The target, a 4'-phosphopantetheinyl transferase superfamily protein from Solirubrobacter: MNVLLIEGPDPAALRARARTLGGQSRSYCAPYAVVAFHDGPVGVDIERVVDCDDRFAASITTPSERVPRDAAEIISLWSSKEALAKALGDAVAYDPRRLESPAAWRNGVNGAWHAQALTLPDGFRGWVCWR

The starting 94-residue minibinder: DIAEEIKKKLEEIKKNPSSADAVDEAKVLAKKLPNSSDLIQQLFRLKRIANAYDEADTDEEKEKLGVKLDELYEKALSLLRKIRKEERRRRRRR

Co-folded model of the target and the binder:
């Protein structure tokens, strides 16, 4: 499993470049794109950190998860669930209140599943999940 | 008018899903509005469907995602109208 970060000022060109790389999962957050390569299920996500209130933070946590208060932590939690949902094939319909964040997995592993926070420029958070 | 700027960004996304960066701009603008958490959550979902639409391989999948995109667009507009109505009420009470 490998993830590439690419950068470009024109969103359409950035998407074309990301598609040309031939990865199995892609995510965009201008001026960046992330592309994941894996032989098997994989999902990748990148998000810009924005301030979110406690209602939003609660709306993306399960009853057993601690509700994050810091903007970067809130967006990281959201991104981790988006990446996992993509890897599971259900990114459109999943409910973040019923999906445990892979950030809680010991050593980034849960059975055959792996998860990792991406190393990204300041102001961005992202995750990759694969099997 | 922040709400009007957000509406323009939503219209860009509806016309051209490849403009999903307009969603990121809309999120930044939405944070400047009070009680915008539901709208911001909706904007995260809208971005995801718009990106999936842009990357879909078949006309069948694009059509399904287009229906979902329209649903999310209308829900985002509804939430934005609710925020604008609340803002007008607060200003009149002052």
């Amino acid at each position: 499993m490998n993830v590439l970060l690419i950068e470009g000022p024109d969103p359409a060109a950035l998407r074309a470049r990301a598609r040309t790389l031939g990865g199995q999962s892609r995510s965009y957050c201008a001026p960046y794109a992330v592309v994941a390569f894996h032989d098997g299920p994989v999902g990748v996500d990148i998000e810009r950190v924005v301030d979110c209130d406690d209602r939003f933070a609660a709306s993306i946590t399960t009853p057993s998860e601690r509700v994050p208060r810091d903007a970067a932590e809130i967006i990281s939690l959201w991104s981790s669930k988006e990446a996992l949902a993509k890897a599971l094939g259900d990114a459109v319909a999943y409910d973040p209140r019923r999906l445990e964040s892979p950030a809680a997995w010991r050593n980034g592993v849960n059975g055959a599943w792996h998860a990792q926070a991406l190393t990204l420029p300041d102001g961005f958070r992202g995750w990759v999940c694969w099997r | 008018d922040i709400a009007e700027e957000i509406k323009k960004k939503l219209e860009e996304i509806k016309k051209n899903p490849s403009s999903a960066d307009a969603v990121d701009e809309a999120k930044v603008l939405a944070k400047k509005l009070p009680n915008s958490s539901d709208l911001i959550q909706q904007l995260f979902r809208l971005k995801r469907i718009a990106n999936a639409y842009d990357e879909a391989d078949t006309d069948e999948e694009k059509e399904k995602l287009g229906v979902k995109l329209d649903e999310l667009y209308e829900k985002a507009l509804s939430l934005l109208r609710k925020i604008r109505k609340e803002e007008r009420r607060r200003r009149r009470r002052r």

The binder's second and third helices lay across target strands carrying R26, Y28 and E47, flanked by helices bearing R15, F56, W78 and E82. All structures and outcomes here were computed, not measured. Swapped positions are the binder's and their partners the target's; the baseline is the best design so far.

## Design 1

Consider K to L at position 47 and E to Q at 55. The lysine had bonded to E47 and Y28's backbone, and the glutamate rested on R26. Predicted binding fell sharply. No reliable pose emerged, perhaps because one or both charges mattered.

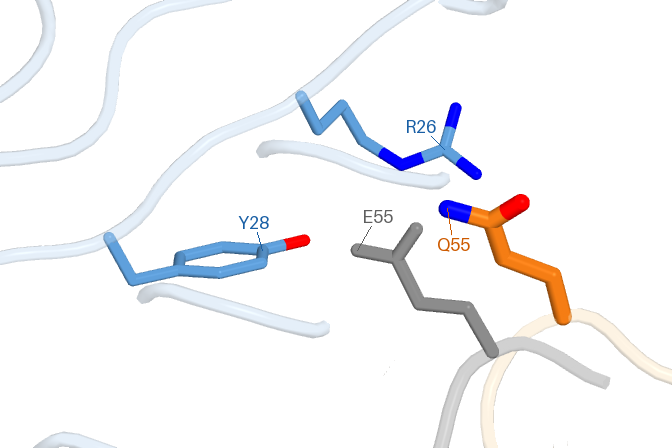
E to Q at 55 near target R26 and Y28, with the old side chain gray, the new orange and target residues blue. Here and below, any dashes link polar atoms that lie close in one sampled model; the description keeps to bonds found in a majority of the models.

## Design 2

The swaps were V to F at position 28, S to R at 37, N to R at 51 and E to A at 55. Only the glutamate, on R26, had made substantial contact. The predicted verdict was strongly destabilizing. Without a credible pose, the cause remained unclear.

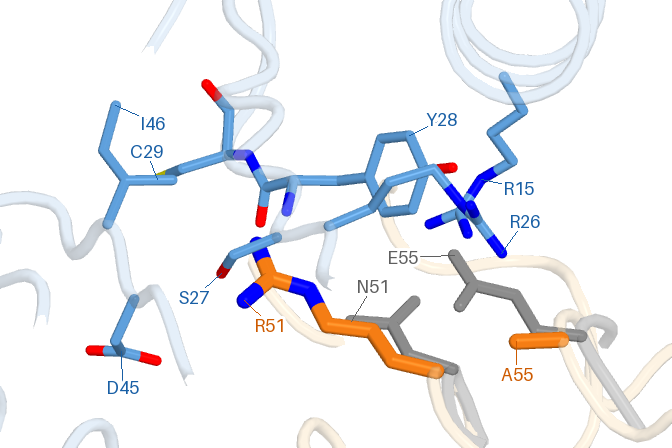
N to R at 51 and E to A at 55, overlaid on the earlier pose near target R15, R26 and Y28.

## Design 3

This design took A to E at position 20, S to K at 37, R to Y at 48 and D to W at 54. The first two had grazed the target; the arginine paired with E82, the aspartate with R15 and R19. Recognition was predicted to deteriorate. The pose shifted, and position 20 paired with R15, probably too little to offset the lost salt bridges and a lysine near target R97.

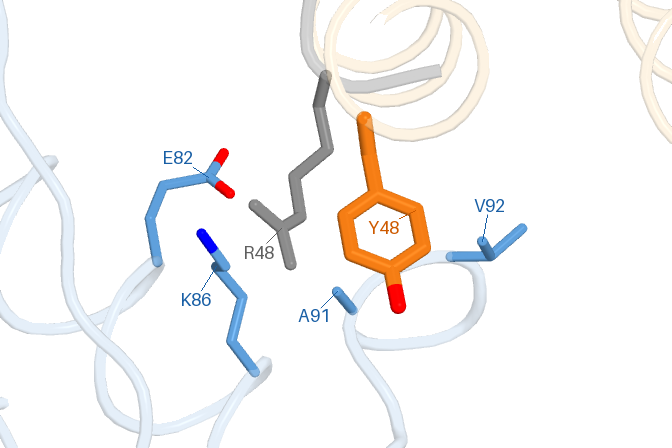
R to Y at 48 beside target E82, K86, A91 and V92.

## Design 4

Take D to H at position 24, which had brushed C29, and D to S at 38, which paired with R55. Modelled binding worsened. The histidine packed against target R48, but the serine held nothing, suggesting the salt bridge was missed.

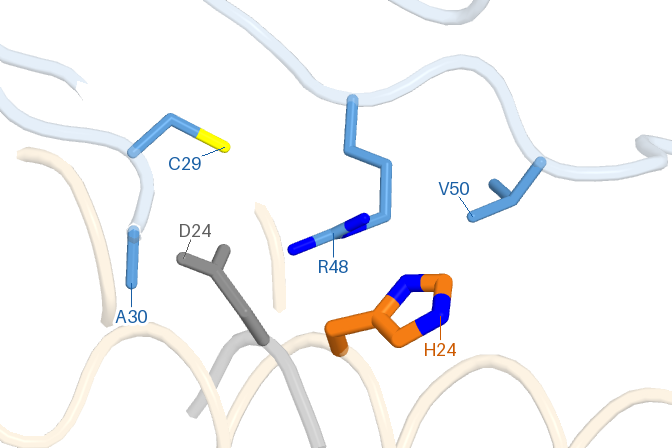
D to H at 24 near target C29, R48 and V50.

## Design 5

The swaps were R to K at position 48, N to F at 51, D to N at 54 and K to Y at 68. The originals had respectively paired with E82, skimmed R15 and Y28, paired with R15 and R19, and touched V92. The computed effect was destabilizing. Lysine 48 reached D45, E47 and E82, but the pose moved, and lost salt bridges at binder positions 27 and 54 may have cost more.

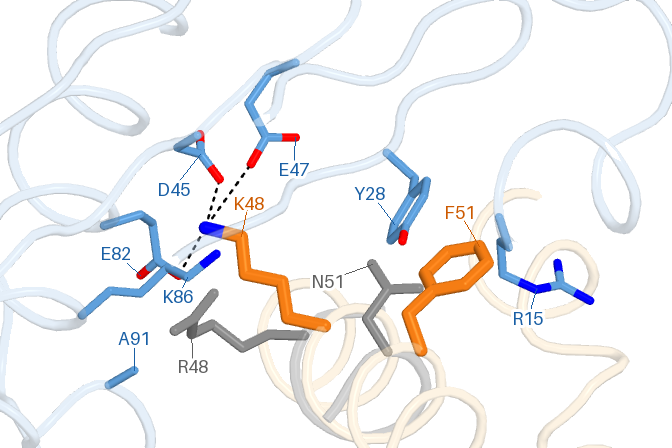
R to K at 48 and N to F at 51 near target Y28, D45, E47 and E82.

## Design 6

Here came D to E at position 24, K to M at 31, S to P at 37 and K to R at 47. Positions 24 and 37 had made glancing contacts, 31 held D51, and 47 held Y28 and E47. Recognition was expected to continue about unaltered. In a shifted pose, arginine kept the E47 pairing, while new packing on V50 and R55 perhaps balanced lost hydrogen bonds.

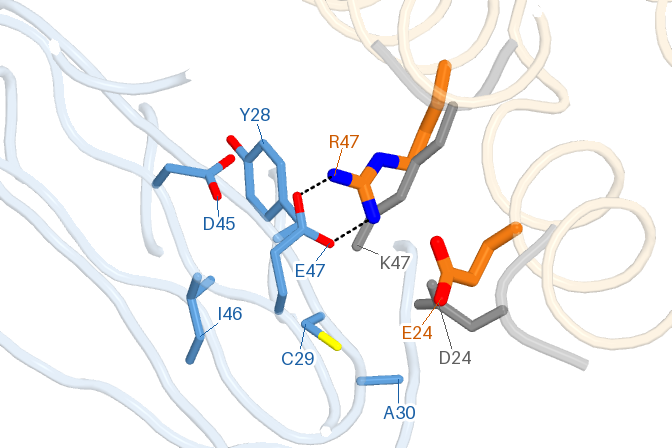
K to R at 47 and D to E at 24 near target Y28, C29 and E47.

## Design 7

Consider A to I at position 20, where alanine had just reached R15. Predicted binding improved greatly, making this the baseline. Isoleucine packed against Y28, probably burying aromatic surface that alanine was too short to cover.

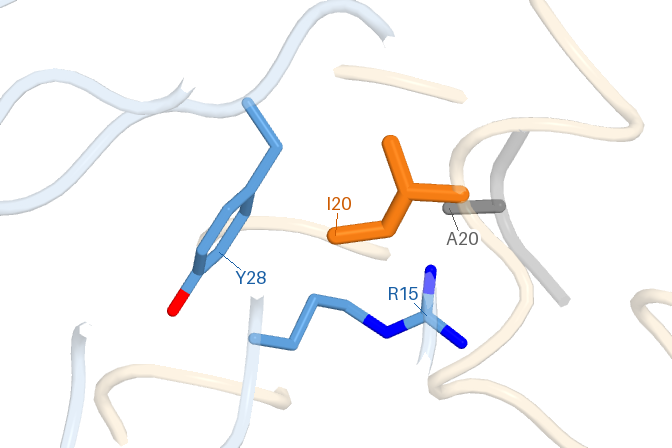
A to I at 20 beside target R15 and Y28.

## Design 8

The lone swap was E to Q at position 55, which now bonded to S25, R26's backbone and K86. The predicted verdict was destabilizing. Glutamine kept R26 but lost S25 and the K86 salt bridge, suggesting that the charge mattered.

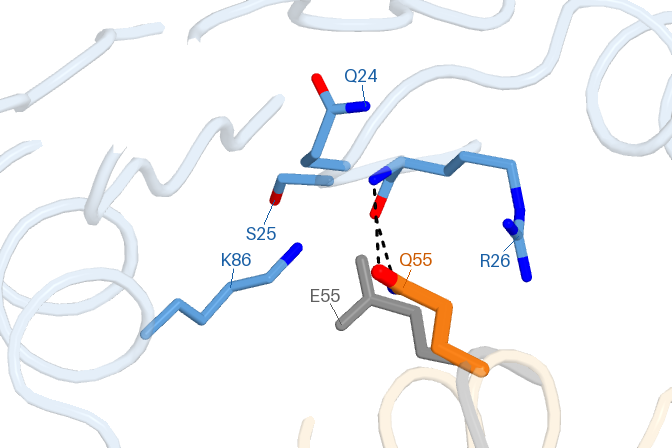
E to Q at 55 near target S25, R26 and K86.

## Design 9

With D to N at position 24, the swap removed a negative charge close to E47. Modelled recognition deteriorated. Asparagine bonded to Y28's backbone and packed on C29, so the contacts did not explain the loss.

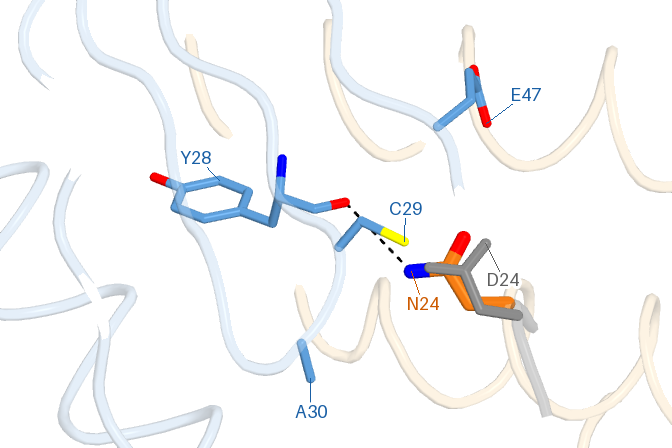
D to N at 24 near target Y28, C29 and E47.

## Design 10

Take D to N at position 38, K to R at 47, I to M at 49 and N to A at 51, whose partners had included R55, E47, V92 and R26's backbone, respectively. Predicted binding worsened greatly. Positions 47 and 49 kept those partners, but 38 and 51 let go, and binder D54 lost R26 and its bond to Y28. Those polar losses were the likely cause.

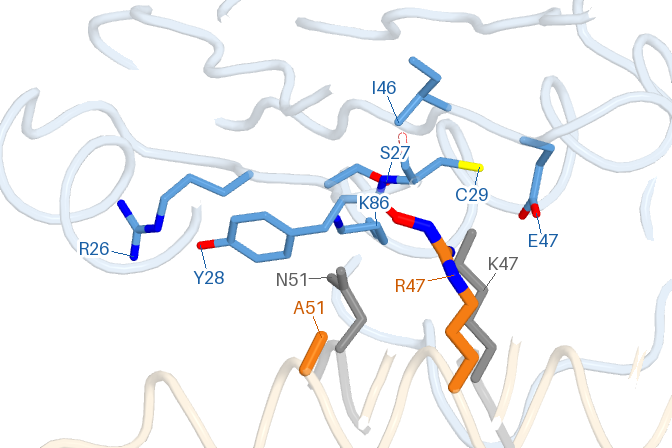
K to R at 47 and N to A at 51 near target R26, Y28 and E47.

## Design 11

The swaps were Q to L at position 41, which lay on F56, and Y to R at 73, which had no steady partner. The computed effect was stabilizing, and both entered the baseline. Leucine packed on F56 and W78, plausibly suiting these aromatics better than an amide. Arginine 73 made no lasting contact, though neither swap was tested alone.

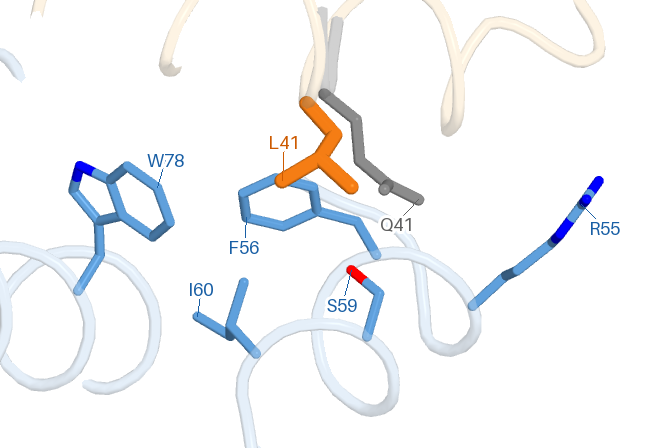
Q to L at 41 beside target F56 and W78.

## Design 12

This design combined S to T at position 18, whose backbone had bonded to R15, with F to V at 44, which packed on E47, F56, I75 and W78. Recognition was predicted to deteriorate sharply. No dependable pose remained; valine was probably too small for that hydrophobic patch.

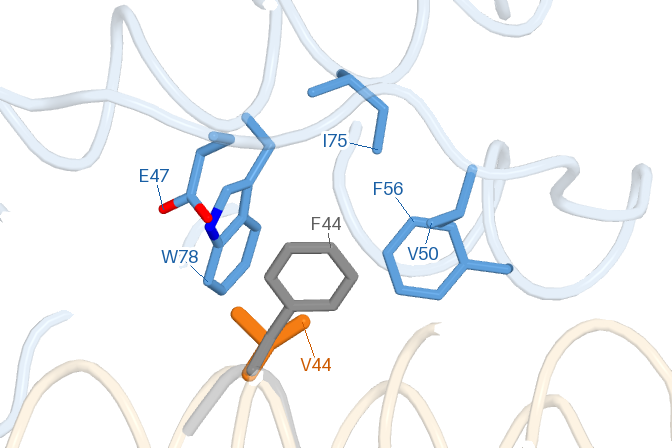
F to V at 44, overlaid on the earlier pose near target F56, I75 and W78.

## Design 13

Consider S to V at position 18, bonded to R15, and S to T at 37, which met D53, R55 and F56. Predicted binding stayed about level. Valine packed on R15, and threonine's hydroxyl preserved the D53 bond, suggesting both sites tolerated a little extra bulk.

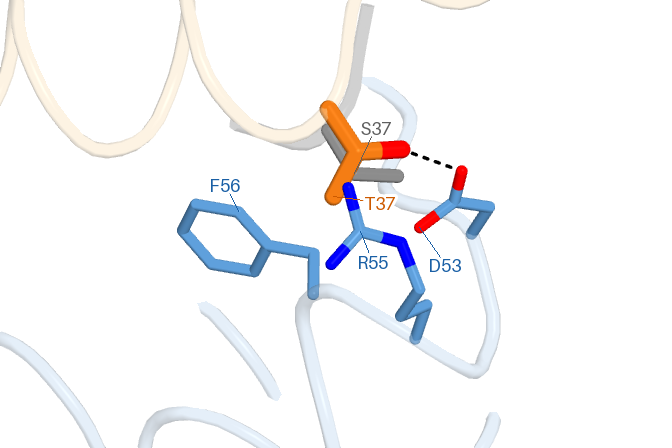
S to T at 37 beside target D53, R55 and F56.

## Design 14

The swaps were S to N at position 19, D to N at 24, K to S at 31 and I to K at 40. The originals had respectively brushed R15, sat near E47, skimmed V50 and D51, and packed on F56. The predicted verdict was stabilizing, and all four joined the baseline. Serine settled against V50 and D51, while lysine kept F56 and bonded to D51's backbone. Asparagine 24 repeated its contacts from design 9, where it had hurt, so the gain probably depended on its companions.

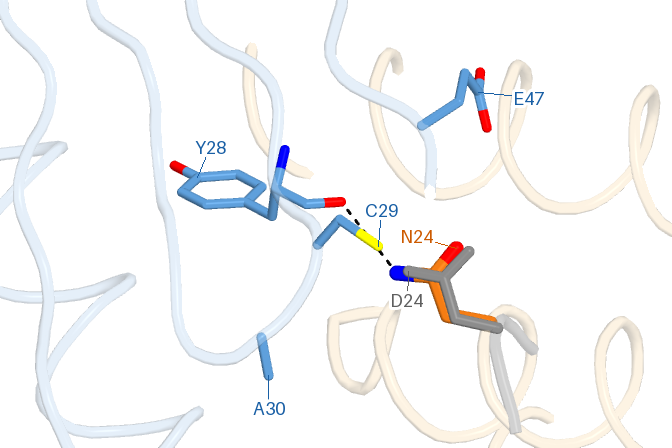
D to N at 24 beside target Y28, C29 and E47.

## Design 15

Here came E to Q at position 5, D to S at 21, K to L at 40 and N to E at 51. Position 5 had no steady partner; 21 held P11, R15 and A30, 40 held D51 and F56, and 51 held R26. Recognition was expected to continue much as before. Glutamate 51 gained S27, Y28 and a K86 salt bridge, perhaps offset by its closeness to D45 and the bonds lost at 21 and 40.

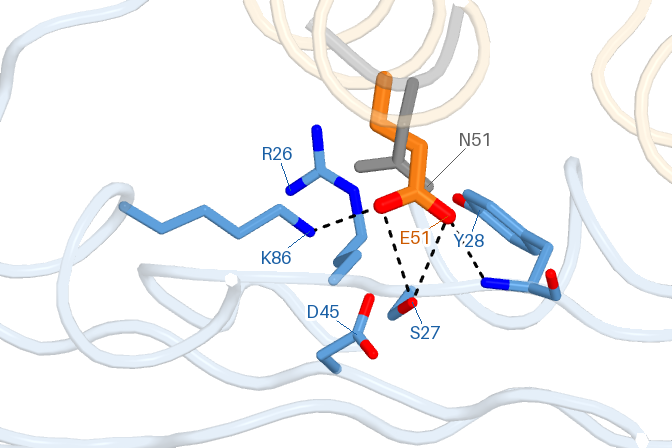
N to E at 51 near target S27, D45 and K86.

## Design 16

Take N to K at position 19, D to H at 21, D to Q at 38 and R to Q at 48. The asparagine had grazed R15, the aspartates paired with R15 and R55, and the arginine spanned E82, A91, V92 and Y94. Modelled binding worsened. Those salt bridges vanished and glutamine 48 reached only E82, which together probably explained the decline.

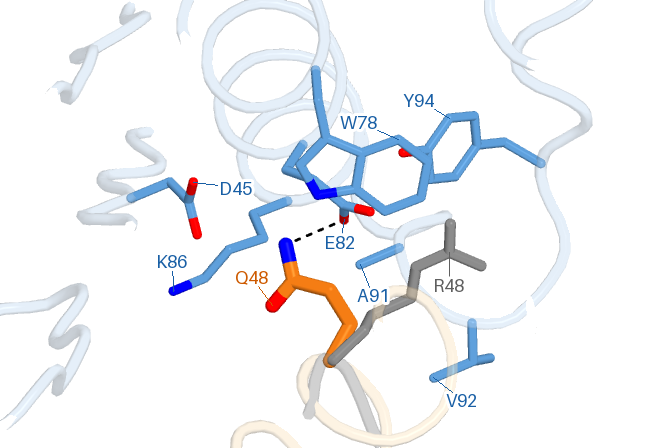
R to Q at 48 near target E82, A91, V92 and Y94.

## What the target wants

Design 14 was the best overall, predicted to bind far better than the start, with a confidently modelled interface: DIAEEIKKKLEEIKKNPSNIDAVNEAKVLASKLPNSSDLKLQLFRLKRIANAYDEADTDEEKEKLGVKLDELREKALSLLRKIRKEERRRRRRR

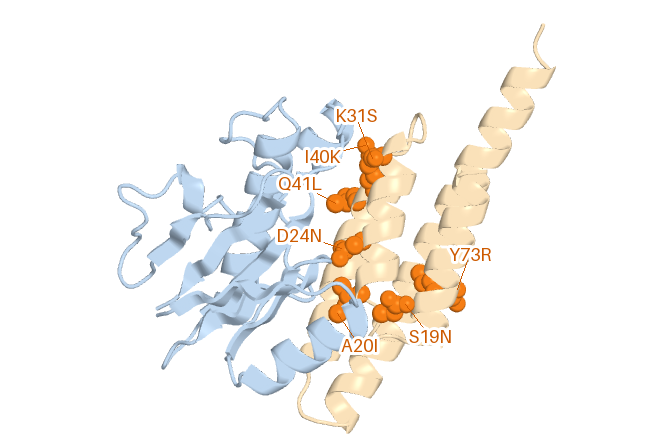
The final complex, with the target pale blue, the binder pale orange and changed side chains as orange spheres.

The predictions favored hydrophobic packing at two places: isoleucine at binder position 20 against target Y28, the one gain traced to a single swap, and leucine 41 with phenylalanine 44 against target F56 and W78.

Around these they favored complementary charges: binder K27 and K47 toward target E47, binder R48 toward target E82, and binder acids at 38, 54 and 55 toward target R55, R19 and R26, and K86, respectively. Only position 55 was tested alone. Position 37 accepted small side chains, and 51 did best with asparagine or glutamate.

The predictions argued against shrinking 44, replacing arginine 48, or neutralizing 47 or those acids. Extra contacts were no guarantee either, as asparagine 24 showed.